The starting design was a 124-residue nanobody that sat with its CDR loops against a helical face and the neighbouring strands of the cell division protein SepF from a Candidatus Aenigmatarchaeota archaeon. Every structure and binding outcome here came from prediction, and none was measured.

Target sequence: MGLLSDLFKGLKAEEDLMEVPEEGEERPRVNVRVEKLHDFVDVERISRLLKEGNIIFLKTAELQKKDLGEFQNSVQKLKRNCTQFGWDIVGLEEGYLILTPAFARIER

Starting nanobody: QVQLVESGGGLVQPGGSLRLSCAASGFTVSDYLMAWFRQAPGKEREGVSWLTILSGFTTYVDSVKDRFTISRHNANNTVYLQMNMLKPEDTAIYYCAAVNNPKNPYRPSAMQYWGQGTQVTVSS

Here is the predicted structure of the unmutated complex.
């Protein structure tokens, strides 16, 4: 029976539970990121940013012009992810998309 | 059980207008890339217009740009092609087509479903 070992584990666990937000954060910030969709692989990166709670303005015009099929497949995967995680997505003028995390909704 | 049914073709004078309709059943048009293709006599079938699953994301071949408009009406599961300022070279059979996961949607071989076609004739 290792009392010191148990105490050490408790201190480590307590340390993890006692993590406090950095000083200077008066309220949670929501970042709005301007991103570019270069290819289908970027869908994973954009999805990760949404999981982290970012609002995304996504530039897609270059991909749409370059490869309509890859654009369609990428947006389709993004839409499926939005359904799965409760995100939202809408197309804008000039080949932009807005994507929002679960706490936000796009009014239509 | 998927079906695409085109309508609205006909004979029209140069400079005239027609609106083609593509009524879809067996799938939801907003889940697919929808396209119009055309085939003139003696020519290969060629793409005209594409509408992605996101509203407002459309593509046109240069020869019809600013004259043709593809659109979608989700409530009746129908895609439209508004054709204005028609020219004799627009004379063709027009086909509605659909694909879910396109590799190269400009090519007819990329399409998964096809309509029967509707004839458009532009002539005096």
């Amino acid at each position: 029976m290792g009392l010191l070992s148990d105490l050490f584990k408790g201190l480590k666990a307590e340390e993890d539970l006692m993590e406090v937000p950095e000083e200077g954060e008066e309220r949670p910030r929501v970042n709005v990121r301007v991103e570019k969709l270069h290819d289908f692989v970027d869908v994973e990166r954009i999805s990760r940013l949404l999981k982290e709670g970012n609002i995304i303005f996504l530039k897609t015009a270059e991909l749409q012009k370059k490869d309509l099929g890859e654009f369609q497949n990428s947006v389709q995967k993004l839409k499926r992810n939005c359904t799965q995680f409760g995100w939202d997505i809408v197309g804008l003028e000039e080949g932009y998309l807005i994507l929002t995390p679960a706490f936000a909704r796009i009014e239509r | 059980q998927v079906q695409l049914v085109e309508s609205g073709g006909g004979l029209v004078q140069p400079g005239g207008s027609l609106r083609l309709s593509c009524a879809a059943s067996g799938f939801t048009v907003s889940d697919y890339l929808m396209a119009w293709f055309r085939q003139a006599p003696g020519k290969e079938r060629e793409g005209v217009s594409w509408l992605t699953i996101l509203s407002g994301f459309t593509t046109y071949v240069d020869s019809v740009k600013d004259r043709f408009t593809i659109s979608r009406h989700n409530a009746n599961n129908t895609v439209y092609l508004q054709m204005n300022m028609l020219k004799p070279e627009d004379t063709a059979i027009y086909y509605c087509a659909a694909v879910n996961n396109p590799k190269n949607p400009y090519r007819p071989s990329a399409m998964q479903y096809w309509g029967q076609g509707t004839q458009v004739t532009v002539s005096s």

With residues numbered sequentially along each chain, CDR3 and Leu33 of CDR1 covered the target's helical stretch from Leu68 to Gln76. CDR2 lay across target Phe71 and Val75 and reached the strand residues Gly91, Gly95 and Leu97.

The first variant put valine in place of Tyr32, which grazed target Gln72, and phenylalanine in place of Tyr106, which rested on target Leu68. It was predicted to be a much weaker binder than the start. No reliable pose emerged, and neither substitution could be blamed alone.

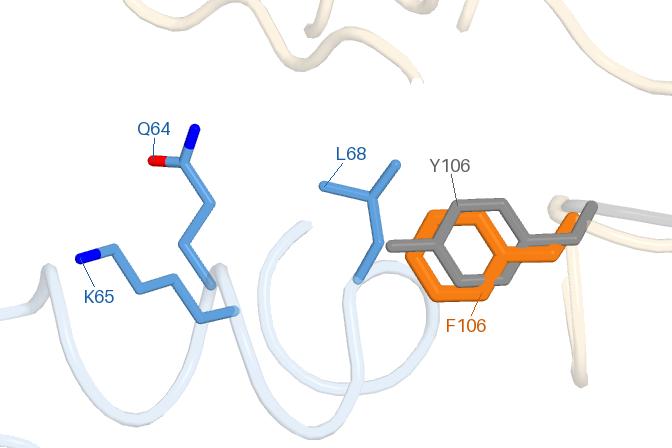
Phenylalanine in place of Tyr106 near Gln64, Lys65 and Leu68, with the old side chain gray, the new one orange and target residues blue. Here and below, any dashes link polar atoms that lie close in one sampled model; the discussion ignores those that don't recur across predictions.

Next came arginine in place of Pro105, a CDR3 residue lying against target Leu68 and Gly69. The change sharply lowered predicted affinity and left the placement uncertain. Glycine lets a partner come very close to a helix, which probably suited a compact ring better than a long, charged chain.

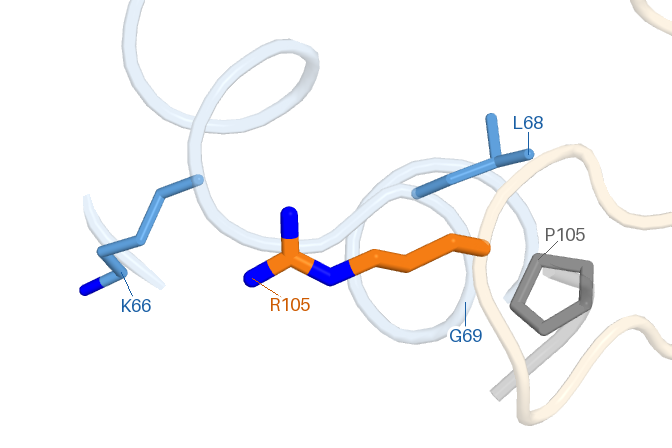
Arginine in place of Pro105, with target Lys66, Leu68 and Gly69.

Lysine was tried in place of Ile53 in CDR2, which touched target Gln72, Val75, Gln76 and Lys79 and made a backbone hydrogen bond to Gln72. Computed affinity was far lower, with no trustworthy pose. Lysine may have covered Val75 poorly while bringing like charge near Lys79.

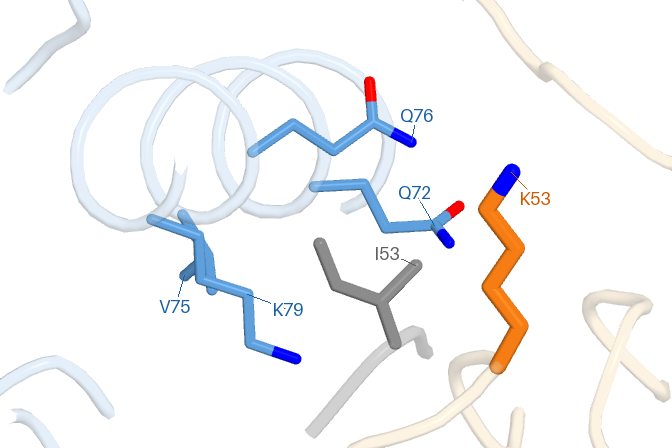
Lysine in place of Ile53, with target Gln72, Val75, Gln76 and Lys79.

Another variant had valine in place of Pro102 and serine in place of Tyr106. The proline met target Gly69 and Gln72 and hydrogen-bonded through its backbone to Asn73, while the tyrosine covered target Leu68. The predicted outlook for binding was worse. The pose was unresolved, and either a looser CDR3 or lost aromatic packing could have been responsible.

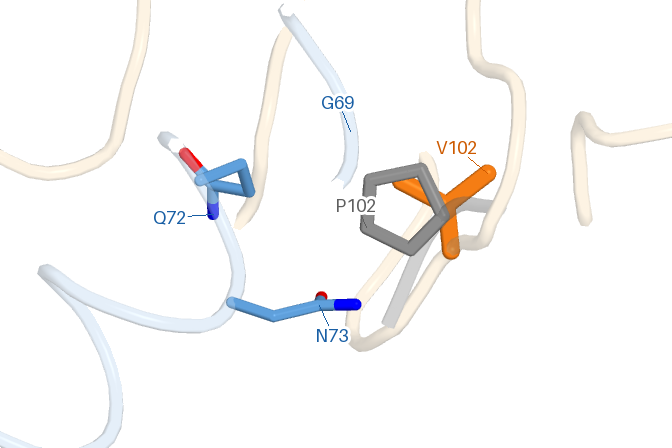
Valine in place of Pro102, with target Gly69, Gln72 and Asn73.

Leucine in place of Pro102 altered that same contact with target Gly69, Gln72 and Asn73 on its own. This variant was modelled as a far weaker binder and could not be placed with confidence. Proline restricts the backbone, so it plausibly held the loop in shape for the bond to Asn73.

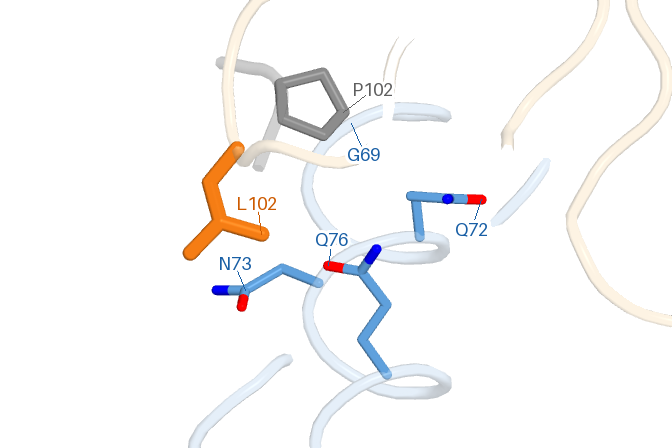
Leucine in place of Pro102, with target Gly69, Gln72, Asn73 and Gln76.

Leucine then went in place of Trp50, the CDR2 residue leaning on target Leu68. The substitution cut predicted affinity heavily, and no dependable complex formed in the model. Leucine is also hydrophobic, so the broad indole's reach, or its support of neighbouring loops, probably mattered.

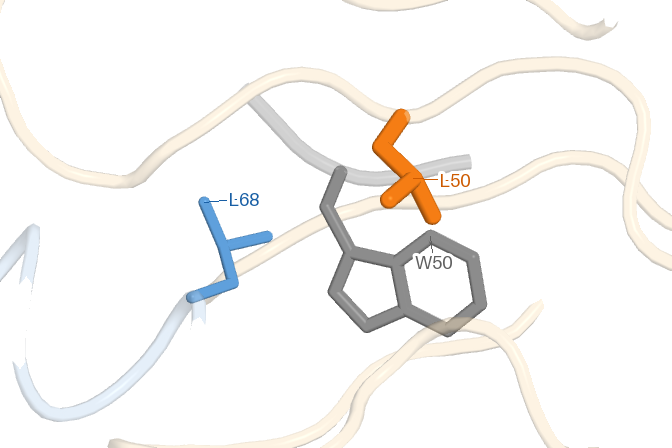
Leucine in place of Trp50, with target Leu68.

Phenylalanine was put in place of Leu54, which bridged Val75 on the target's helix and Leu97 on a strand. Predicted affinity was higher, and this became the best design so far. The ring kept those contacts and reached target Ile89, although binder Ile53 lost its packing against Gln72. The larger side chain seemed to fill the hydrophobic space between helix and sheet more completely.

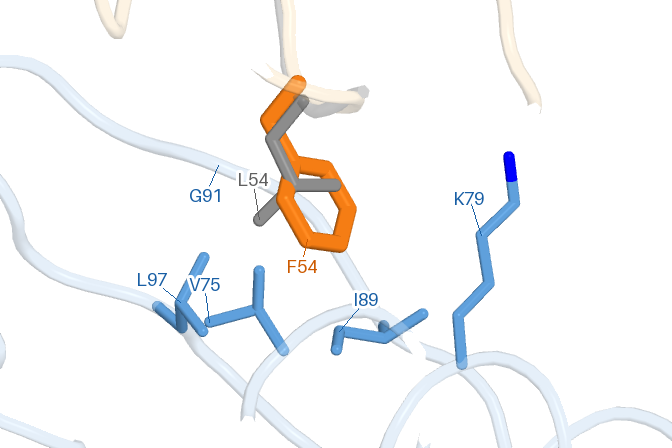
Phenylalanine in place of Leu54, with target Val75, Lys79, Ile89, Gly91 and Leu97.

On that background, tyrosines went in place of Leu33, which touched target Leu68 and Gln72, and Phe57, which lay on target Phe71, Gly91, Gly95 and Leu97. The computed prospects for binding were much poorer, with no convincing pose. Crowding at 33 or a buried hydroxyl at 57 was conceivable, but the pair could not separate them.

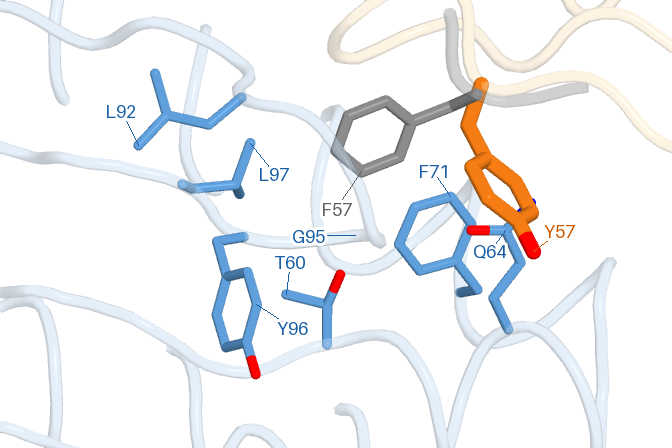
Tyrosine in place of Phe57, laid onto the earlier design's pose, with target Gln64, Phe71, Gly95 and Leu97.

Proline in place of Leu33 changed only the CDR1 contact with target Leu68 and Gln72. The variant was expected to bind far more weakly than the best design so far, and its position was uncertain. Proline has less reach and no backbone NH, so both packing and local structure may have suffered.

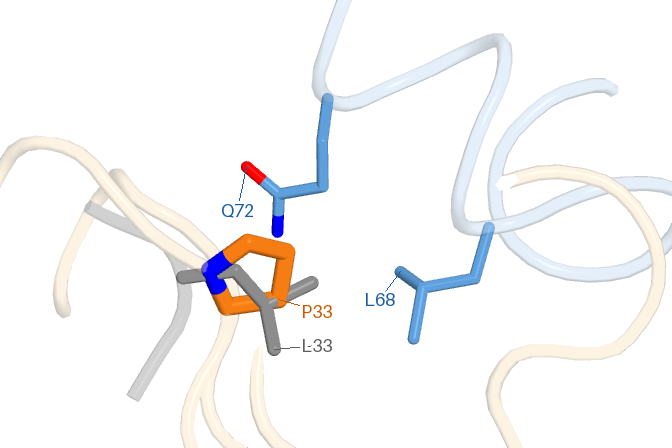
Proline in place of Leu33, with target Leu68 and Gln72.

Lysine was then tried in place of Asn100 in CDR3, which by now only brushed target Gln72, Asn73 and Gln76. The change raised predicted affinity and was carried forward with Phe54. Lys100 made a backbone hydrogen bond to Gln72. No salt bridge appeared, so the gain may have come from better seating of the loop rather than from charge.

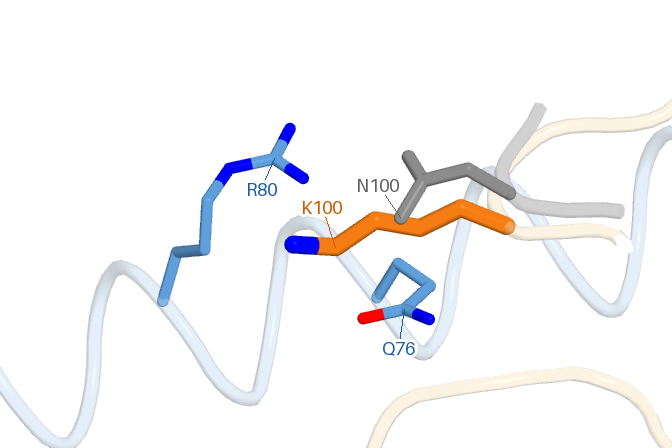
Lysine in place of Asn100, with target Gln76 and Arg80.

The next variant had threonine in place of Ile53, then in contact with target Val75, Gln76 and Lys79. Modelled affinity was far below that of the best design so far, and no secure pose was found. Threonine keeps the branching but is shorter and polar, so, as with lysine, the likely loss was a well-fitted hydrophobic surface.

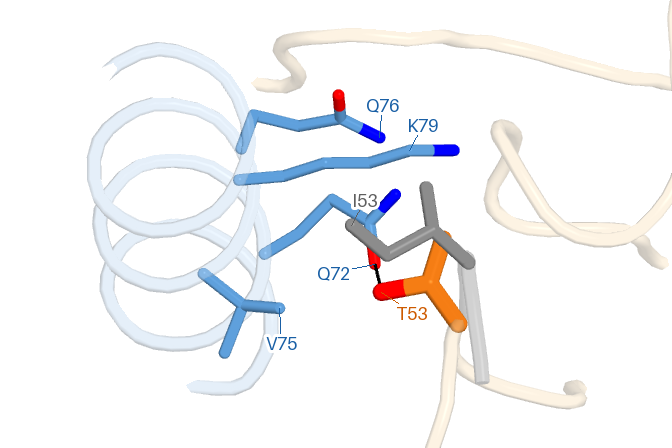
Threonine in place of Ile53, with target Gln72, Val75, Gln76 and Lys79.

Lysine in place of Leu33, beside target Leu68 and Gln72, was paired with isoleucine in place of Thr58, whose backbone hydrogen-bonded to target Gln64. The predicted outlook was strongly unfavourable, without a credible pose. Charge at a hydrophobic contact was a plausible cause, in keeping with the other Leu33 variants, though Ile58 could have contributed.

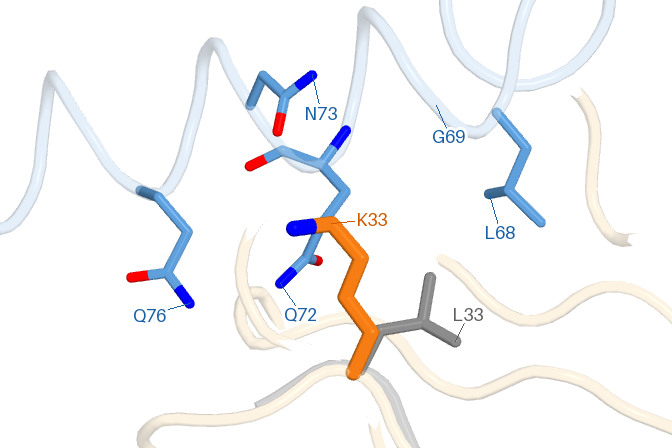
Lysine in place of Leu33, laid onto the earlier design's pose, with target Leu68, Gly69 and Gln72.

Leucine in place of Pro105 revisited the contact with target Leu68 and Gly69. It made a much weaker predicted binder. Leucine still met Leu68 but lost Gly69, and CDR2 shifted: Thr52 gained target Leu68 and Ile53 a backbone bond to Gln72, while Ile53 left Lys79 and Thr58 lost its bond to Gln64. Hydrophobicity apparently could not replace proline's close fit.

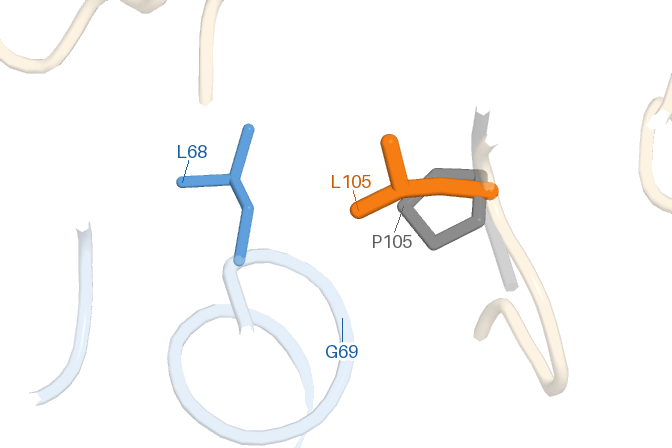
Leucine in place of Pro105, with target Leu68 and Gly69.

Glutamate was put in place of Asp31 in CDR1, which had a backbone hydrogen bond to target Gln76 and a salt bridge with target Lys79. This reduced predicted affinity. The backbone bond survived but the salt bridge did not, suggesting that the extra methylene carried the charge out of position.

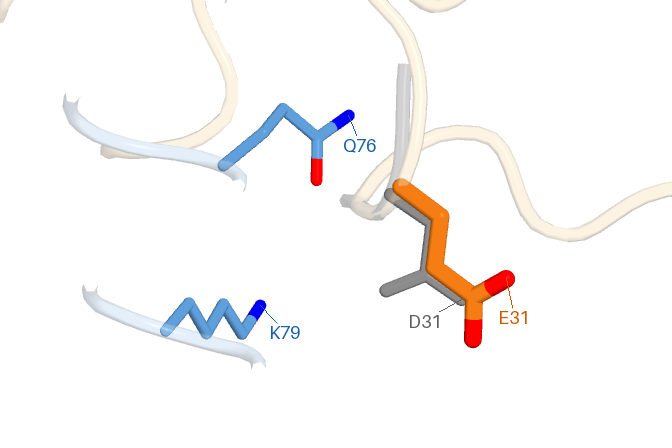
Glutamate in place of Asp31, with target Gln76 and Lys79.

Leucine was tried in place of Phe57, which covered target Phe71, Gly91, Gly95 and Leu97. Computed affinity was about the same, and the substitution was not kept. Leucine held on to Phe71 and Gly95 while giving up Gly91 and Leu97, so the ring's extra reach appeared to add little.

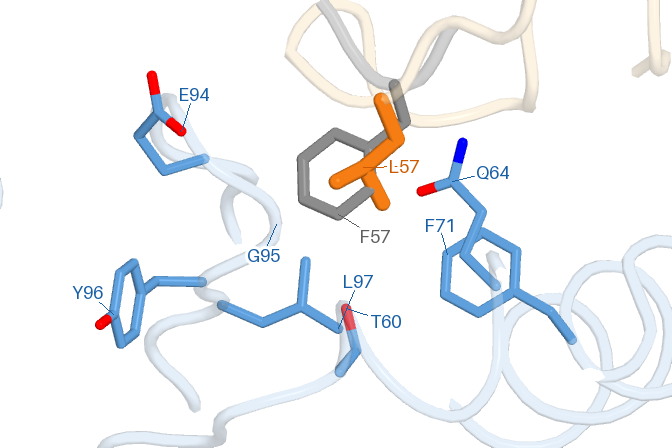
Leucine in place of Phe57, with target Phe71, Gly95 and Leu97.

Threonine in place of Ser55, which had no steady target contact, was combined with tyrosine in place of Phe57, still on the patch around target Phe71. The predicted outlook improved, and both joined the best design so far. Thr55 took over target Phe71, Gly95 and Leu97 and hydrogen-bonded to Gln64, while Tyr57 moved to target Gln64, Lys65 and Leu68.

Nearby, binder Thr52 gained Leu68, Ile53 regained Gln72 and Phe54 took over Lys79 from Ile53, while Thr58 lost its bond to Gln64. CDR2 seemed to have resettled to cover more of the helix, though neither substitution could be credited alone. Tyrosine was evidently acceptable at 57 in this setting, which cast more suspicion on Tyr33 in the earlier pair.

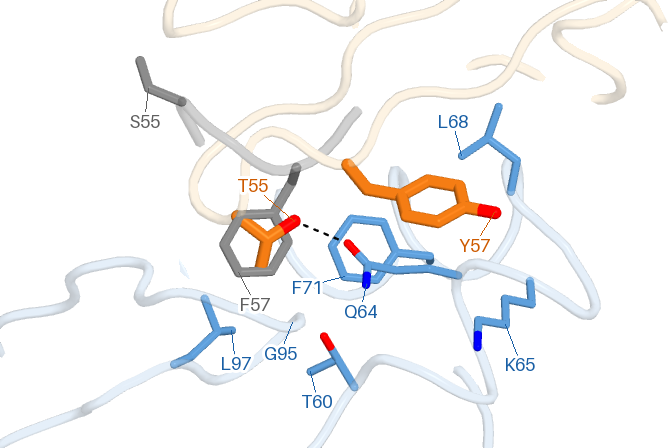
Threonine in place of Ser55 and tyrosine in place of Phe57, with target Gln64, Lys65, Leu68, Phe71, Gly95 and Leu97.

Isoleucine went in place of Pro105, which still lay on target Leu68 and Gly69. The variant was predicted to bind far more weakly than the best design so far. It touched only Leu68, while binder Leu33 and Trp50 lost that residue and Lys100 lost a backbone bond to target Gln76. Like arginine and leucine, it probably failed to reproduce proline's compact shape and backbone constraint.

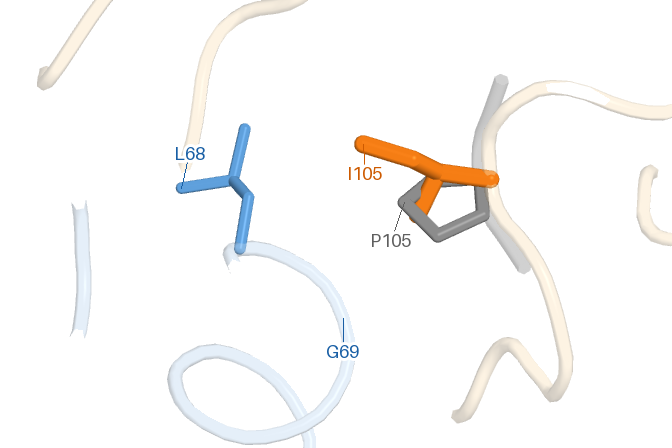
Isoleucine in place of Pro105, with target Leu68 and Gly69.

The best design overall carried Phe54, Thr55, Tyr57 and Lys100. It was predicted to bind far better than the start, with a confidently modelled interface.

Final nanobody: QVQLVESGGGLVQPGGSLRLSCAASGFTVSDYLMAWFRQAPGKEREGVSWLTIFTGYTTYVDSVKDRFTISRHNANNTVYLQMNMLKPEDTAIYYCAAVKNPKNPYRPSAMQYWGQGTQVTVSS

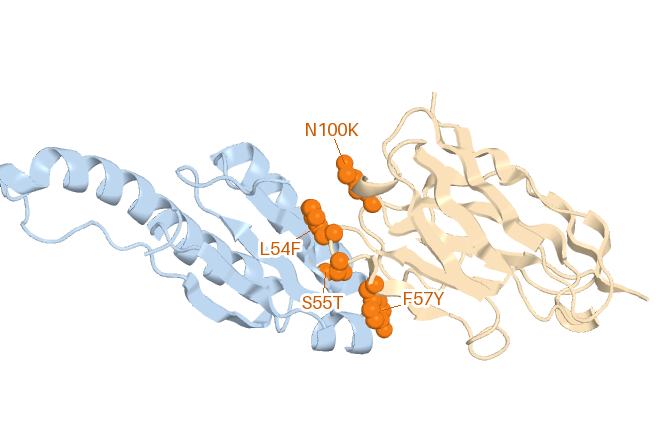
The final complex, with the target pale blue, the binder pale orange and the side chains that differ from the start as orange spheres.

For this target, the predictions favour a binder that surrounds its Leu68 with hydrophobic side chains, here Leu33, Trp50, Pro105 and Tyr106, and fills the space between helix and sheet. That filling came from isoleucine at binder position 53 against target Val75 and phenylalanine at 54 reaching Ile89 and Leu97. Threonine at 55 and tyrosine at 57 were favoured as a pair, covering target Phe71 and extending to Gln64 and Lys65.

Along the polar part of the helix, the models favour aspartate at binder position 31 for target Lys79, and lysine at 100 and proline at 102, whose backbones bond to target Gln72, Asn73 and Gln76. They argue against replacing either of the prolines at 102 and 105, shrinking Trp50, exchanging Leu33, putting polar or charged residues at 53, or lengthening the acid at 31.